The binder covers a largely helical face of a GIY-YIG domain-containing protein from Gammaproteobacteria. Aromatic and aliphatic side chains from two helices and a loop fill the middle of this surface, with glutamates and arginines around its edges.

Target sequence: MDYEHLQALFEKEFEEIAERFKCFNLSIEQARASNEECIWHPGVYIWVHKKDGVLRVGRSLSNSRKRALEHINADTGGQMRAYGKDETTSLYLFNVRDRDQYHWVAALEIYFENMLRPKIKAGRLG

Starting binder, a 77-residue minibinder: GLSEEEIRRSTRAFIRVFLDAPALEFVWAPRAISQGRIPEPLARVLSPERAREFAAQLLDRLLGDPGFDHEAFRRSR

Predicted complex (target, then binder):
């Protein structure tokens, strides 16, 4: 689950909207501390572990980074807190640059979830 | 359910139909599809049953998200 491969695939498959997104590849520390522009936007989040692969795919229609971290804090699936302490865990974000253009995020979530087959099942709340 | 290729094609087709749609129309389109009113671009790649399945998944995620602001969409620019 190489970030560069996934980003390139996204840009190819969704070229019509790709430039409307800001994409991130974050370590755990960066996920908690970054103040980069657009990081608090609606988007799809993907938790990935070096050994165990794609852990979770989800979304938020308000703040993808915040929602992703909530799963660490809530220990979603009984496993996410431990992954949040592992230095080889990464967070990918595919966020809309314009907060008002979040309407594709749920469709994109379905696409990534079915393609990546995360080990921790997505919930209705993202 | 849908094969990986059918999901990829259907997601792309769905996004193309709603690329410039107002957010409110975006929410209503999945409901219309689930009732059998399938946009032509989607009808070319999905059976009615598979289109309804996709629309149901999408609608569940949109309407269930705490961040979805129905009032803001009614008043939006």

All structures and binding outcomes here are computed predictions, not assay measurements. Each mutant is made from, and compared with, the template, meaning the best design so far. Edited positions always belong to the binder.

## Mutant 1

The edits are A to P at position 23, R to A at 50 and G to S at 64. Neither A23 nor R50 contacts the target steadily, and G64 only grazes its R124 and L125. The calculation favors this mutant, which becomes the template. P23 rests against target H103, S64 hydrogen-bonds to the backbone of target R124, and A50 stays clear. Two underused positions now reach the target, which may explain the gain, though no edit is isolated.

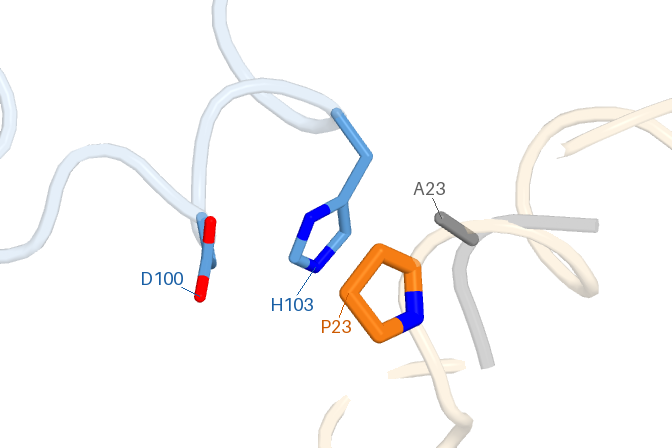
A to P at position 23 near target D100 and H103, with the old side chain gray, the new one orange and target residues blue. Only one of the repeated predictions is pictured each time, with dashes for its possible hydrogen bonds; the text counts only contacts that most of the models share.

## Mutant 2

This mutant has F to L at position 26 and D to E at 65. F26 lies against target H103, W104 and A107; D65 forms a salt bridge with target R59 and hydrogen-bonds to the backbone of target L61. Predicted affinity falls. E65 preserves both polar links, but L26 reaches only H103, suggesting that leucine covers this patch less well than a broad ring.

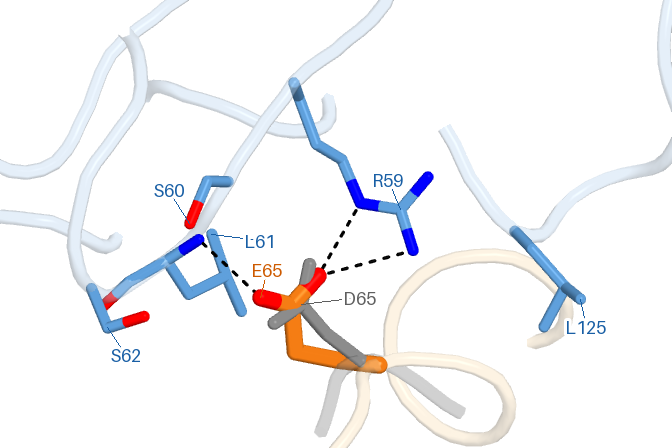
D to E at position 65, with target R59, S60, L61, S62 and L125.

## Mutant 3

Here the edits are I to Q at position 7, R to F at 12 and Q to L at 57. On the target, I7 touches I110 and N114, R12 meets F14 and hydrogen-bonds to the E13 backbone, and Q57 brushes I110. The mutant is predicted to bind far worse. Q7 gains a hydrogen bond to N114 and L57 settles against I110, but F12 loses the backbone bond. That loss, or a polar amide beside I110, may outweigh the gains.

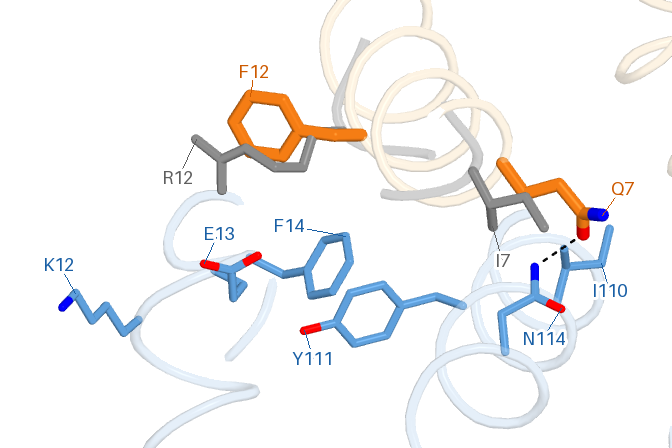
I to Q at position 7 and R to F at 12, with target E13, F14, I110 and N114.

## Mutant 4

R to H at position 12 joins F to R at 26 and D to Q at 65. These replace the partners of the target's E13 backbone, H103–W104 patch and R59, respectively. The calculation strongly disfavors the result. H12 still hydrogen-bonds to E13, but R26 has no stable contact and Q65 merely leans on target L61. Losing both the aromatic packing and the salt bridge is a plausible cause.

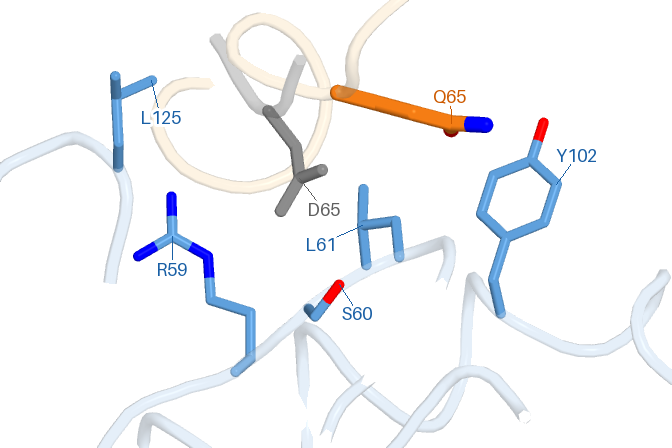
D to Q at position 65, with target R59, S60 and L61.

## Mutant 5

The edits are R to K at position 8, F to D at 26 and F to Y at 54. On the target, R8 pairs with E13 and touches Y111, F26 covers H103, W104 and A107, and F54 meets A107 and I110. By the score, this mutant is far inferior. No reliable binding arrangement emerges, so new contacts are unknown. A carboxylate on the largely nonpolar patch under position 26 is one suspect.

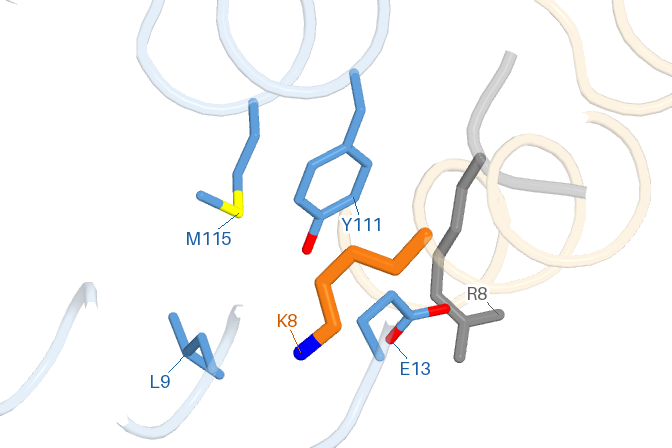
R to K at position 8, with target L9, E13, Y111 and M115.

## Mutant 6

P to G at position 22 comes with V to T at 27. Neither original residue has a lasting target contact. Predicted affinity rises, and this mutant becomes the template. G22 only skims target H103 and T27 remains clear, but their neighbors engage: binder A21 makes a backbone hydrogen bond to H103, and binder P23 reaches target Y102. Glycine may let the loop settle closer, although the threonine could also contribute.

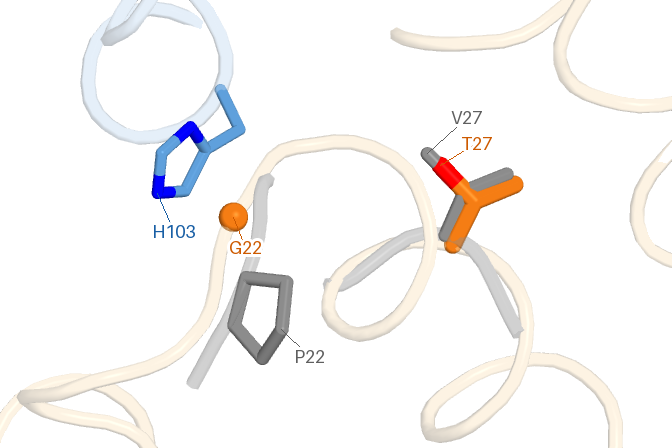
P to G at position 22 and V to T at 27, with target H103.

## Mutant 7

This mutant carries I to V at position 7, L to R at 19 and S to N at 64. On the target, I7 meets I110 and N114, L19 touches E16 and bonds through its backbone to R20, and S64 hydrogen-bonds to R59 and the R124 backbone. Predicted affinity is about unchanged, and the template stays. V7 and R19 retain the old contacts, while N64 loses serine's hydrogen bonds. Those bonds therefore seem dispensable, unless another edit compensates.

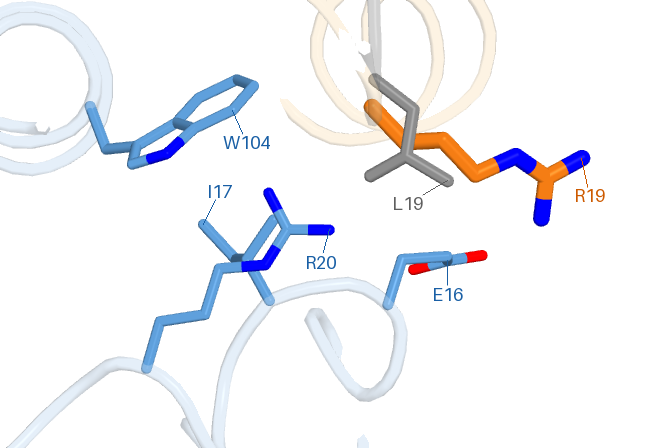
L to R at position 19, with target E16, I17, R20 and W104.

## Mutant 8

The edits are D to K at position 65, G to Y at 67 and F to M at 68. On the target, D65 binds R59 and L61, G67 grazes L61 and S62, and F68 touches Y102. Predicted affinity falls sharply. K65 loses steady contact, Y67 meets target L125, and M68 only brushes target R67. Repulsion between the lysine and R59 may help displace this loop.

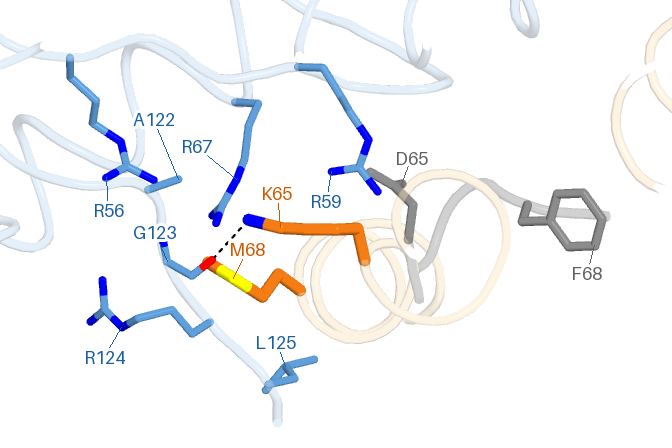
D to K at position 65 and F to M at 68, with the old binder laid onto the new pose near target R59, R67 and L125.

## Mutant 9

L to M at position 58 accompanies R to E at 61 and D to M at 65. On the target, L58 covers A106 and A107, R61 forms salt bridges with E109 and E113, and D65 pairs with R59. This combination is heavily disfavored by the calculation, which finds no trustworthy pose. Placing an acid beside two glutamates while removing the partner of R59 probably upsets the charge pairing.

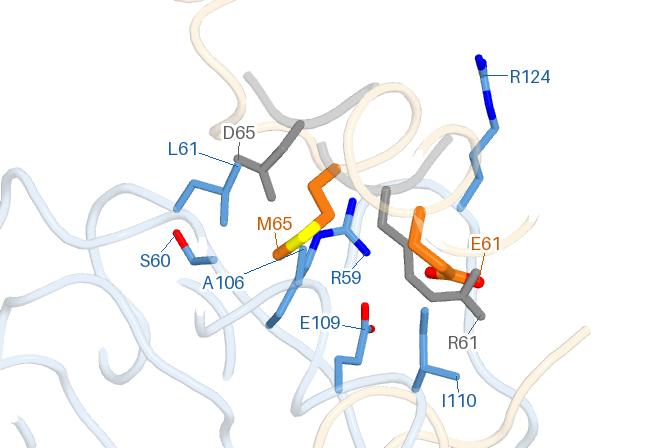
R to E at position 61 and D to M at 65, laid onto the template's pose near target R59, L61 and E109.

## Mutant 10

The edits are R to H at position 12, I to M at 15 and L to I at 58. On the target, R12 meets E13 and F14, I15 sits among F14, I17 and W104, and L58 covers A106 and A107. The mutant is predicted to bind worse. H12 bonds to E13 but leaves F14, M15 keeps the same partners, and I58 loses A106. Slightly thinner nonpolar coverage may be responsible.

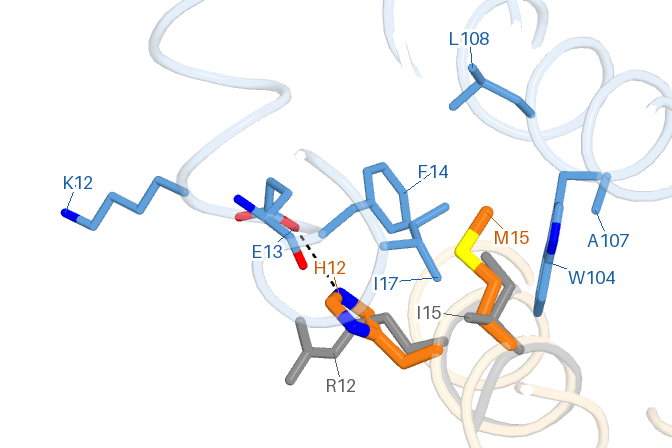
I to M at position 15 and R to H at 12, with target E13, F14, I17 and W104.

## Mutant 11

This mutant combines I to N at position 7, F to T at 26 and D to W at 65. The original residues contact the target around I110, W104 and R59, respectively. It is far inferior by the score, and its placement is too uncertain to read contacts. Two nonpolar side chains turn polar and a salt-bridging acid disappears, so several anchors probably weaken together.

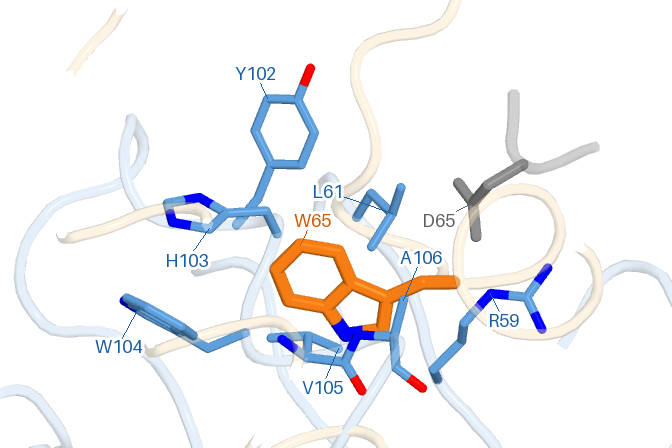
D to W at position 65, laid onto the template's pose near target R59, L61, Y102 and H103.

## Mutant 12

Here I to M at position 15 joins R to N at 16 and F to Y at 18. On the target, I15 touches F14, I17 and W104, R16 pairs with E16, and F18 skims W104. The calculation disfavors the mutant. M15 extends to target A107 and L108, Y18 remains marginal, and N16 scarcely reaches E16. The lost salt bridge may matter more than methionine's added reach.

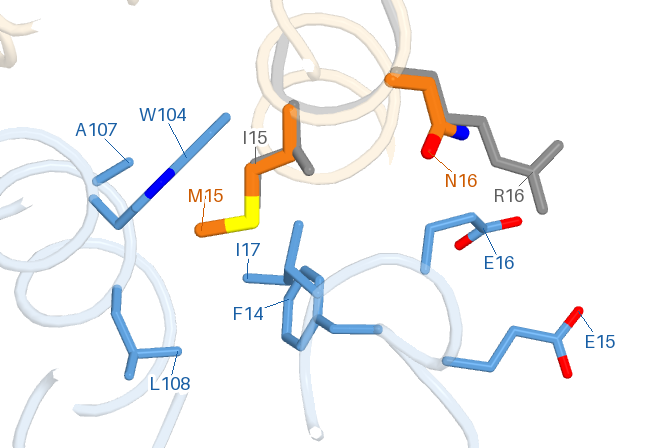
I to M at position 15 and R to N at 16, with target F14, E16, I17, W104 and L108.

## Mutant 13

The edits are D to Q at position 60 and L to Y at 62. D60 forms a salt bridge with target R124, and L62 lies on target H103 and A106. A large fall in predicted affinity follows. Q60 trades the bridge for contact with target L125, while Y62 touches target L61 and A106 and hydrogen-bonds to the H103 backbone. Mutant 7 loses the same bridge harmlessly, so tyrosine's bulk is the likelier problem.

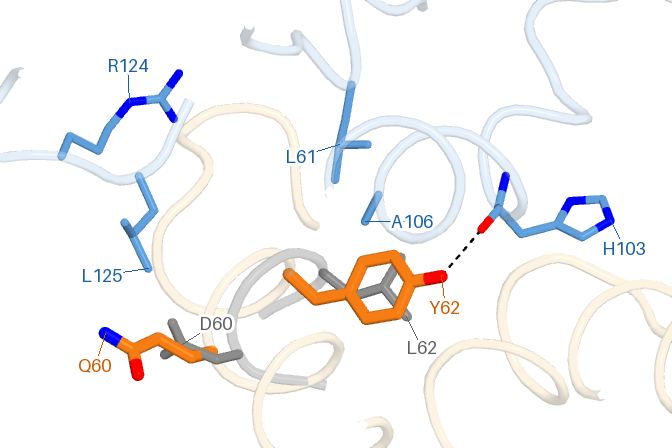
L to Y at position 62 and D to Q at 60, with target L61, H103, A106, R124 and L125.

## Mutant 14

P to S at position 23 is paired with L to M at 58. P23 rests on target Y102 and H103, and L58 on target A106 and A107. Binding is predicted to be much worse. M58 adds target I110, but S23 only grazes target D100 and H103. Proline's packing and rigidity at the start of the binder's second helix may be important, though methionine could share the blame.

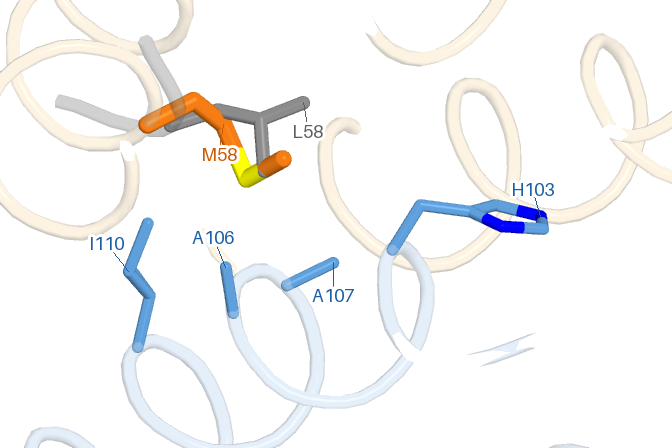
L to M at position 58, with target H103, A106, A107 and I110.

## Mutant 15

The edits are I to F at position 7, R to K at 12 and G to D at 22. On the target, I7 touches I110 and N114, R12 meets F14 and the E13 backbone, and G22 skims H103. The mutant is inferior by the score. All three replacements keep the same partners, so their contacts do not explain the decline.

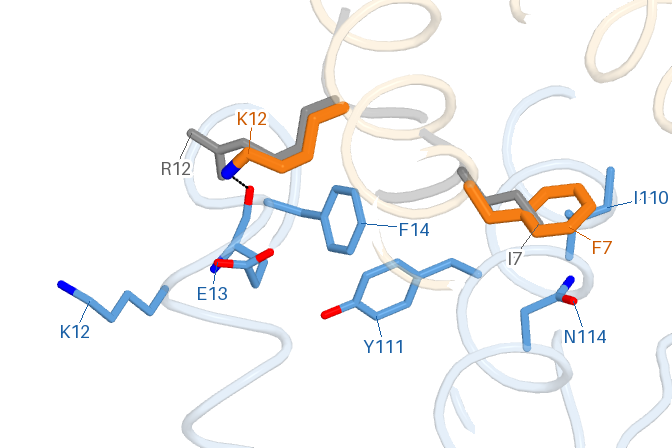
R to K at position 12 and I to F at 7, with target E13, F14, I110 and N114.

## Mutant 16

This mutant has R to D at position 61 and F to D at 68. R61 pairs with target E109 and E113 despite lying near target R59, and F68 touches target Y102. Predicted affinity drops steeply. D61 forms salt bridges with target R59 and R124 but sits close to E109, and D68 leaves Y102. The new bridges apparently cannot make up for the lost glutamate pairing and aromatic contact.

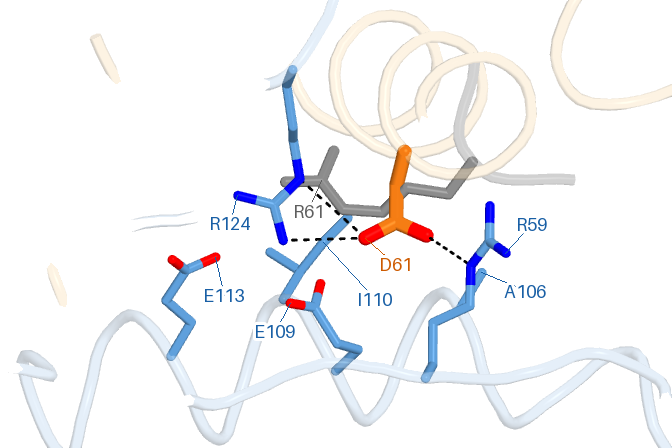
R to D at position 61, with target R59, E109, E113 and R124.

## Mutant 17

The edits are R to N at position 16 and R to W at 61. R16 pairs with target E16, and R61 with target E109 and E113. The calculation strongly disfavors this mutant. N16 still touches E16, and W61 lies against target R59, E109 and I110, but neither can form a salt bridge. Packing alone seems a poor substitute for positive charge beside these glutamates.

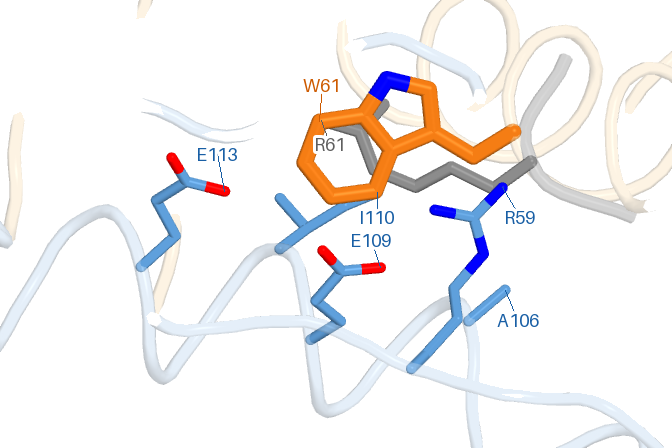
R to W at position 61, with target R59, E109, I110 and E113.

## Mutant 18

R to H at position 8 comes with T to V at 11 and I to Y at 15. On the target, R8 meets E13 and Y111, T11 touches F14, A107 and Y111, and I15 contacts F14, I17 and W104. Predicted affinity falls. Y15 adds hydrogen bonds to the backbone of target W104 and L108, but H8 loses the E13 salt bridge and V11 leaves Y111. These losses may outweigh whatever tyrosine offers.

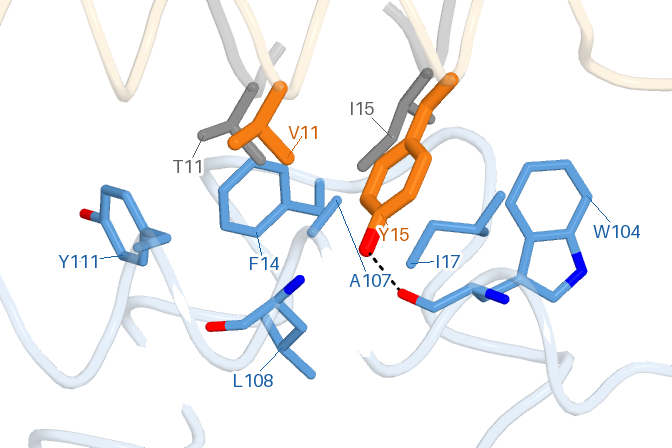
I to Y at position 15 and T to V at 11, with target F14, I17, W104, L108 and Y111.

## Mutant 19

The edits are E to D at position 4 and Q to R at 57. E4 bonds to target N114 and pairs with target R117, while Q57 brushes target I110. The mutant is predicted to bind about equally well, and the template stays. D4 still reaches both partners and R57 remains peripheral, which probably explains the tolerance.

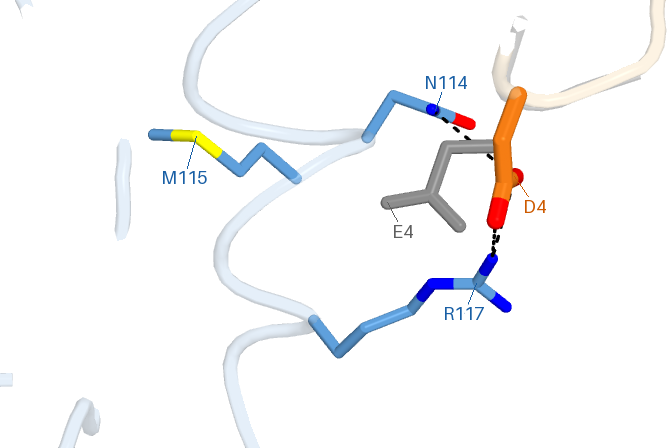
E to D at position 4, with target N114, M115 and R117.

## What the predictions favor

The best design is mutant 6, carrying A to P at position 23, R to A at 50, G to S at 64, P to G at 22 and V to T at 27. It is predicted to bind far better than the starting binder, with a confidently modelled interface.

Final sequence: GLSEEEIRRSTRAFIRVFLDAGPLEFTWAPRAISQGRIPEPLARVLSPEAAREFAAQLLDRLLSDPGFDHEAFRRSR

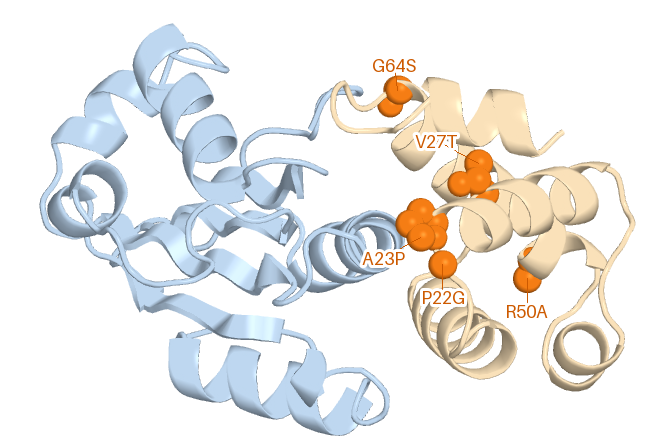
The final complex, with the target pale blue, the binder pale orange and side chains that differ from the start as orange spheres.

Because every mutant combines edits, preferences at single positions are inferences. In the center, the predictions favor close nonpolar packing: binder F26 on target H103, W104 and A107, binder I15 among target F14, I17 and W104, and leucines at 58 and 62 over target A106. Target I110 is covered by binder F54 and a branched aliphatic residue, I or V, at 7. Beside target Y102 and H103, the favored loop has glycine at 22 followed by proline at 23.

Around the edge, the predictions favor complementary charges: binder R61 for target E109 and E113, binder D65 for target R59, and arginines at 8, 12 and 16 facing target E13 and E16. Positions 4, 19, 57 and 64 appear to allow some variation.

The changes to avoid are polar residues at 7 or 26, loss or reversal of charge at 61 or 65, and extra bulk at 62. An added hydrogen bond or a longer reach rarely appears to repay the loss of an existing anchor.